A three-helix minibinder on a polyketide cyclase/dehydrase family protein

Our target is a polyketide cyclase/dehydrase and lipid transport protein from Actinomycetes, and the chain shown may be just one domain of it. Every structure and every binding outcome here comes from computation; nothing has been measured at the bench.

The target sequence: MIVLTDTVDASVDRVLDLLARRFGGVVGLDPARVEIDREHGRFAYQGGWWYRGEYEITKEAGRTRVTHRVINVAGWGSKWAVPLANKFFIGFRPQTTAGFRELLREAGQSH

The binder is a 74-residue minibinder, and this is the starting design: SKEAKKEAIKEIEKLAKELKEAIKKNNKPEEIAIEFDKYTQKVIEFYKKKGFSNSEIQFSYLELDILMEKLLNQ

The binder folds as three helices, and helices 2 and 3 do most of the touching. On helix 2, F36 lies against the target's W49 and F88, T40 meets F92, and I44 meets Q95. On helix 3, L62 reaches F23, L29 and Y45, while D65 hydrogen-bonds to the target's backbone at G48, W49 and W50. Near the start of helix 3, N54 bonds to E102 and S55 to R22. So the target offers a largely aromatic surface, with charges at R22, R33, K87 and E102. This is our first working design.

The first trial combines N54L, L62F and E63P. Together they are predicted to be harmful, and the working design stays. In it, N54 bonds to E102, L62 sits among F23, L29 and Y45, and E63 touches V26. With the mutations, the model cannot settle on a reliable pose, so no new contacts can be read. One likely factor is E63P, since proline fits poorly inside a helix.

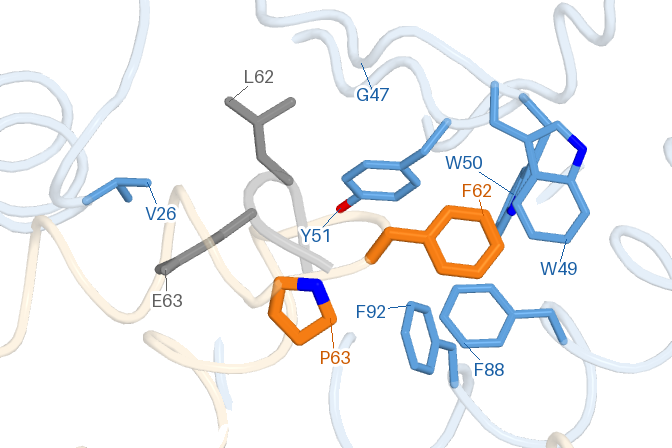
L62F and E63P, laid onto the earlier design's pose, with target residues V26, G47, W49, W50, Y51, F88 and F92; the old side chain is gray, the new one orange and the target blue. Dashes in these pictures mark polar contacts in a single prediction; some don't hold up in repeat predictions, and the text doesn't count them.

Next come I57V, Y61H and I66S, all on helix 3. The set is expected to reduce affinity, so we keep the working design. Before the change, I57 touches Q95, Y61 lies against Y51, F92 and Q95, and I66 meets R33. Afterwards the placement is too uncertain to interpret. All three replacements give up nonpolar surface, which may weaken the helix's hold.

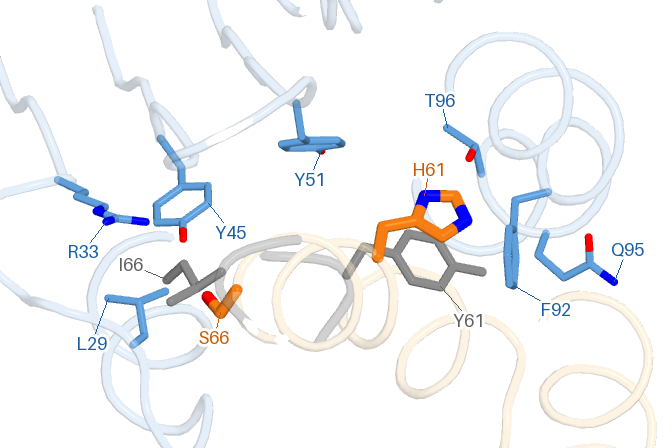
Y61H and I66S, with target residues L29, R33, Y45, Y51, F92, Q95 and T96.

The third trial pairs N54P with Q58E. It is predicted to stabilize the complex strongly, and both mutations enter the working design. P54 loses the hydrogen bonds to E102 but still touches A98 and E102. Q58 had bonded to Y55 and H68; E58 bonds to T96 instead and also touches F92 and Q95. Bonds are both lost and gained, so the contacts alone don't explain so large a gain, nor say which mutation brings it.

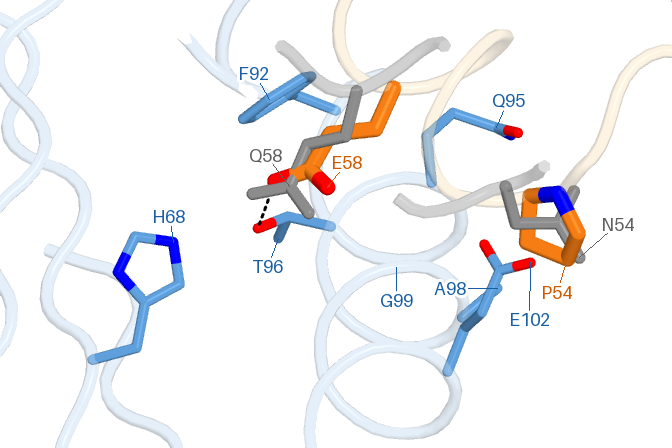
N54P and Q58E, with target residues H68, F92, Q95, T96, A98, G99 and E102.

Now S53A and D65N. The pair is predicted to destabilize the complex, and it is not carried forward. Residue 53 only grazes E102 either way. D65, though, bonds to the target's backbone at G48 and W50, whereas N65 keeps its contact with W49 and W50 but bonds only to the W50 side chain. Losing the negative charge probably costs something here, even though E69 picks up a bond to the G48 backbone.

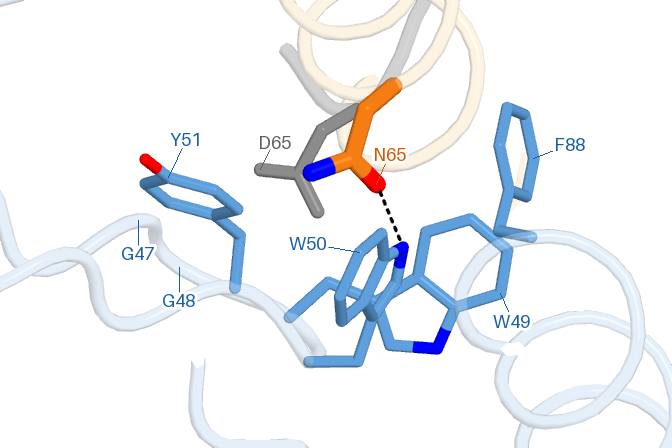
D65N, with target residues G47, G48, W49, W50 and Y51, and F88.

The fifth trial joins S53D to I66S. The prediction is strongly harmful, and the working design is unchanged. I66 now rests on G28 and L29, and S53 lies at the edge of E102. The variant gives no dependable pose. Serine is smaller and more polar than isoleucine, so it plausibly fills the space beside L29 less well, though S53D may contribute too.

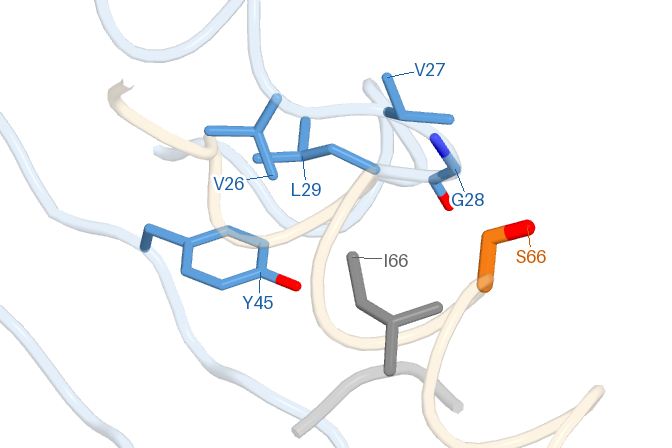
I66S, laid onto the earlier design's pose, with target residues V26, V27, G28, L29 and Y45.

With I32A and E58L, affinity is expected to fall, and we stay where we are. I32 had covered W80 and L84; A32 has no lasting contact with the target. E58 had touched F92, Q95 and T96 and bonded to T96; L58 keeps only the T96 packing. The likeliest reading is lost contact surface on helix 2 and a lost polar partner on helix 3, but the two can't be separated.

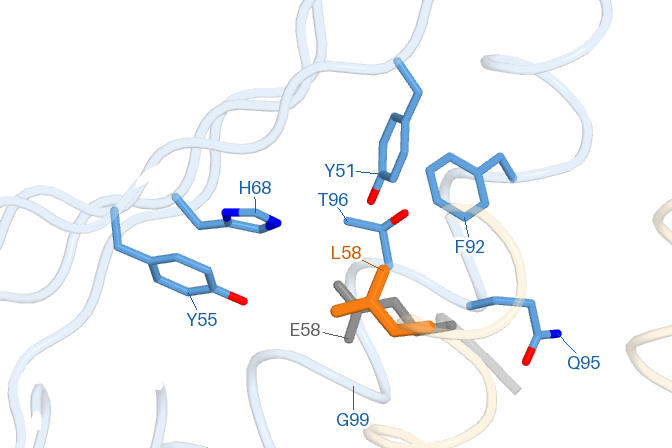
E58L, with target residues Y51, Y55, H68, F92, Q95, T96 and G99.

Trial seven changes E69D and L72K. This is predicted to be very harmful, so neither is kept. E69 forms a salt bridge with R33 and touches G48, while L72 sits against W49 and A81. The model loses confidence in the pose. Lysine brings a charge to a spot where leucine meets nonpolar neighbors, a plausible source of trouble.

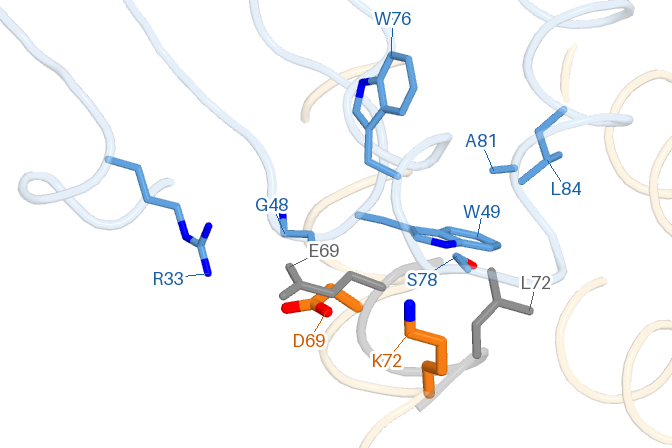
E69D and L72K, with target residues R33, G48, W49, W76, S78, A81 and L84.

Here E69D returns, this time with F59L. The pair is predicted to be helpful, and both join the working design. L59 keeps the contacts F59 had with R22, F23 and V26. D69 keeps the salt bridge with R33 and the contact with G48, and adds W49. Elsewhere, E58 swaps its bond to T96 for one to H68. Both replacements preserve the character of the original side chain, which may be why nothing important is lost; where the gain arises is unclear.

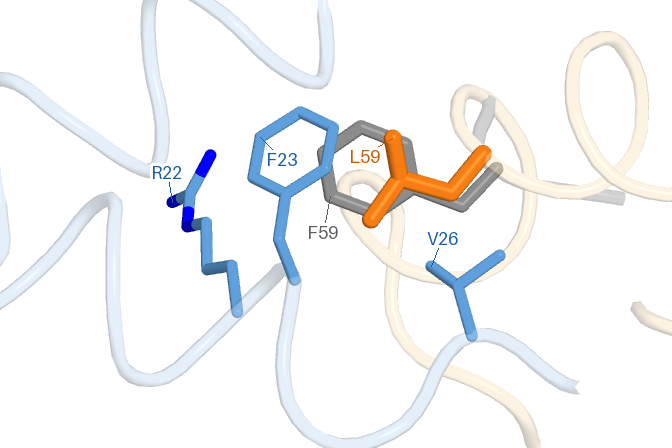
F59L, with target residues R22, F23 and V26.

Trial nine takes D69E with L72T. It is expected to reduce affinity severely, and the working design holds. E69 still bridges to R33 and touches G48, but no longer W49. T72 has no steady contact, where L72 had covered W49. Threonine is smaller and more polar than leucine, so the lost cover on W49 is a reasonable suspect.

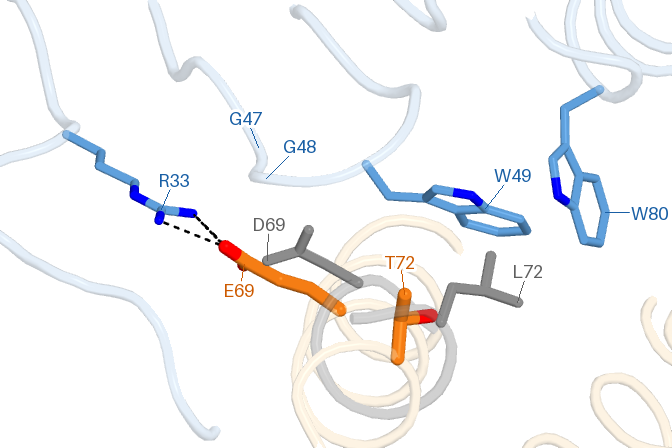
D69E and L72T, with target residues R33, G47, G48, W49 and W80.

The tenth trial brings S55D, E58P and I66L. The combination is predicted to be strongly destabilizing and is dropped. S55 had bonded to R22 and E102, E58 to H68, and I66 had nestled against G28, L29 and G47. No trustworthy pose replaces these. An acid at 55 would sit near E102, so like charges may repel, though the other two mutations could matter as much.

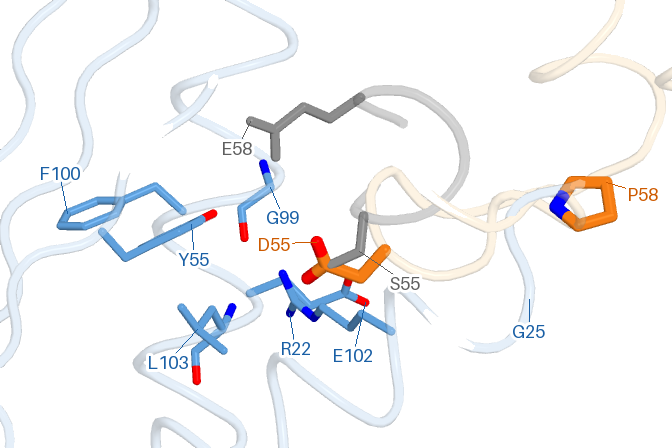
S55D and E58P, laid onto the earlier design's pose, with target residues R22, G25, Y55, G99, F100, E102 and L103.

Then F36H, S55F and Y61I. The trio is predicted to stabilize the complex, and all three are carried forward. H36 keeps W49, W50 and F88, drops L84, and gains a hydrogen bond to W50. F55 gives up the side-chain bonds of S55 but spreads over R22, F23, G99, E102 and L103, and its backbone still bonds to E102. I61 keeps F92 while losing Y51 and Q95. The larger nonpolar surface at 55 may help, but no trial isolates it.

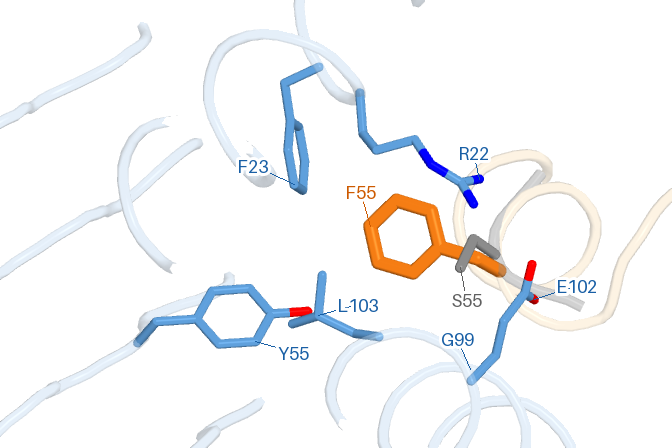
S55F, with target residues R22, F23, Y55, G99, E102 and L103.

In trial twelve we have K24W, A33M and H36M. They are predicted to be harmless, making little difference, so the working design stays. W24 gains contact with K79 and W80, where K24 had none. M33 trades P83 for F88 and keeps L84. M36 loses the bond to W50 but keeps W49, W50 and F88 and adds V82. New nonpolar contact may simply offset the lost hydrogen bond.

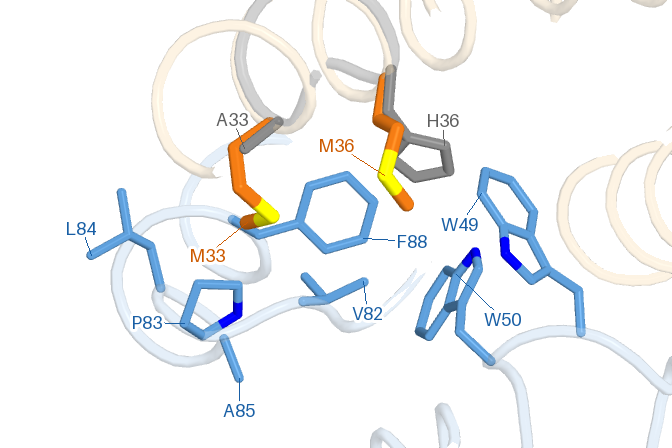
A33M and H36M, with target residues W49, W50, V82, P83, L84, A85 and F88.

Trial thirteen combines I44F, P54E and D69I. It is predicted to be severely harmful and goes no further. I44 had touched Q95, P54 had met A98 and E102, and D69 had bridged to R33. The pose becomes unreliable. Isoleucine carries no charge to pair with R33, which probably hurts, although P54E and I44F remain possible causes.

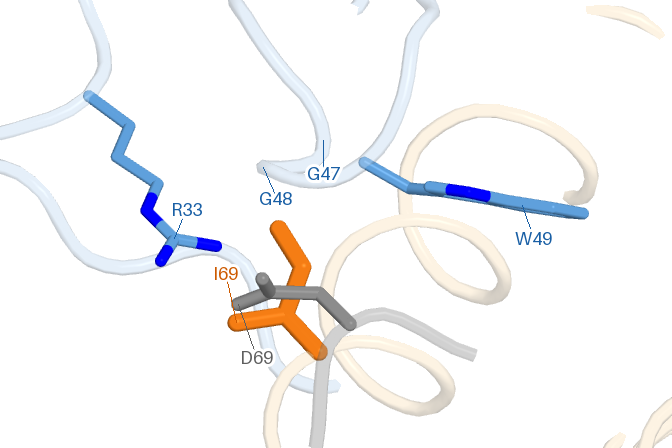
D69I, laid onto the earlier design's pose, with target residues R33, G47, G48 and W49.

L19F, I57V and I66Y follow. Affinity is expected to drop sharply, and we keep the working design. Oddly, some contacts improve: F19 now covers W49, and Y66 bonds to the G28 backbone and touches D30 and R33. Against that, V57 only grazes Q95, I23 leaves W49, and F55 loses L103. These contacts don't clearly account for the size of the drop.

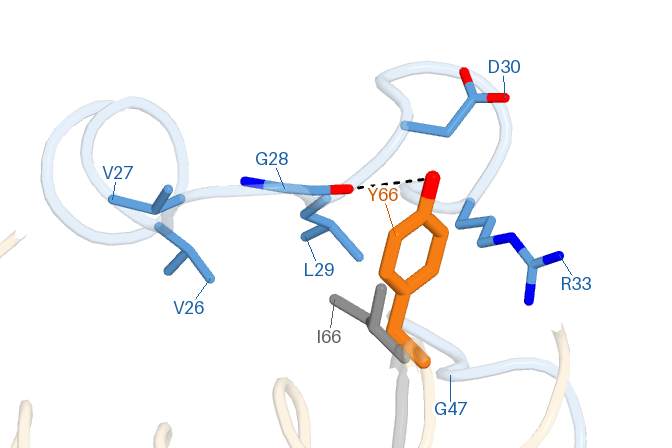
I66Y, with target residues V26, V27, G28, L29, D30, R33 and G47.

The next set is L19I, K48R and M68A. It too is predicted to be very harmful and is set aside. I19 gains W49, R48 loses a marginal touch on Q95, and A68 still meets W49. Q41 loses its bond to the G91 backbone, and P54 its contact with E102. Alanine is much smaller than methionine, so W49 may be less well covered.

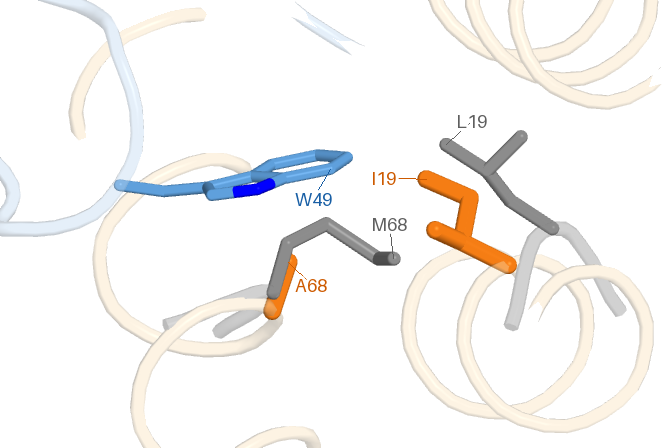
L19I and M68A, with target residue W49.

Trial sixteen puts I57Y with D65N. The pair is predicted to destabilize the complex badly, and the working design stands. I57 had rested on Q95. D65 had bonded to the backbone of G48, W49, W50 and Y51, and to the W50 side chain. The variant has no pose we can rely on. As before, asparagine lacks the negative charge, a likely handicap, but I57Y is also present.

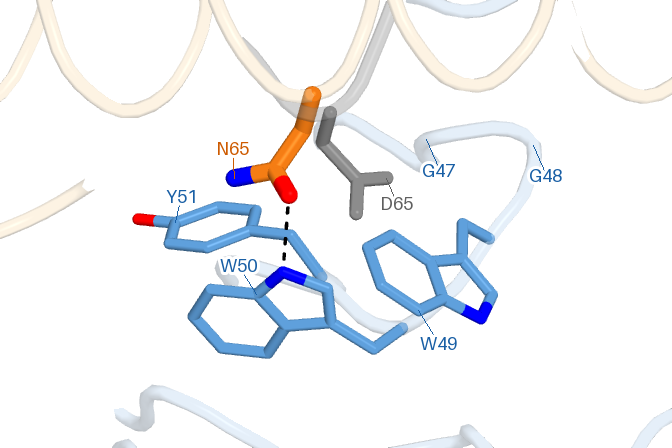
D65N, with target residues G47, G48, W49, W50 and Y51.

That leaves the design that came out of F36H/S55F/Y61I as the best overall, predicted to be far better than the start. It also carries N54P, Q58E, F59L and E69D: SKEAKKEAIKEIEKLAKELKEAIKKNNKPEEIAIEHDKYTQKVIEFYKKKGFSPFEIELSILELDILMDKLLNQ

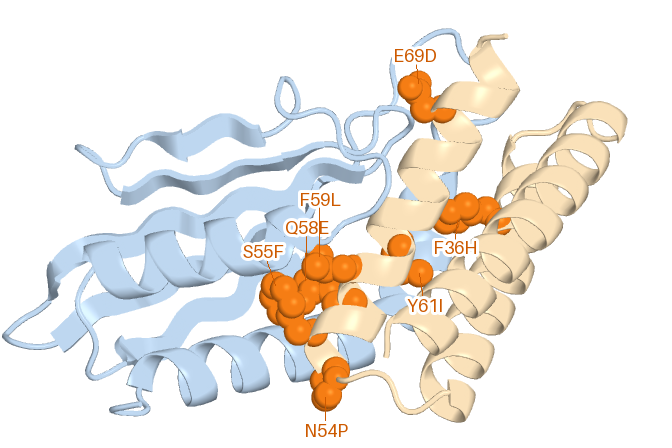
The whole final complex, target in pale blue and binder in pale orange, with side chains that differ from the start as orange spheres.

So what does this target want from a binder? The predictions favor an acid at 65, bonding to the backbone around G48 to W50; asparagine appears in two losing pairs. They favor an acid at 69 facing R33. Aspartate is in the working design, while the charge-free isoleucine came in a losing set. At 72 they favor leucine against W49, since lysine and threonine both came with large losses. Isoleucine at 66 looks worth keeping beside G28 and L29: serine, leucine and tyrosine all appear in losing sets.

Near the start of helix 3, proline at 54 and phenylalanine at 55 suit the region around R22, F23 and E102, and adding acids there looks risky. Position 58 favors glutamate, near H68 and T96, over leucine or proline. Leucine at 59 and isoleucine at 61 keep nonpolar contact with F23 and F92. Position 36 is more forgiving, as histidine and methionine score alike in their sets. Because mutations nearly always came together, treat these as leanings rather than rules. And a new contact is not enough: both changes at 19 gained W49, yet came in sets predicted to be much worse.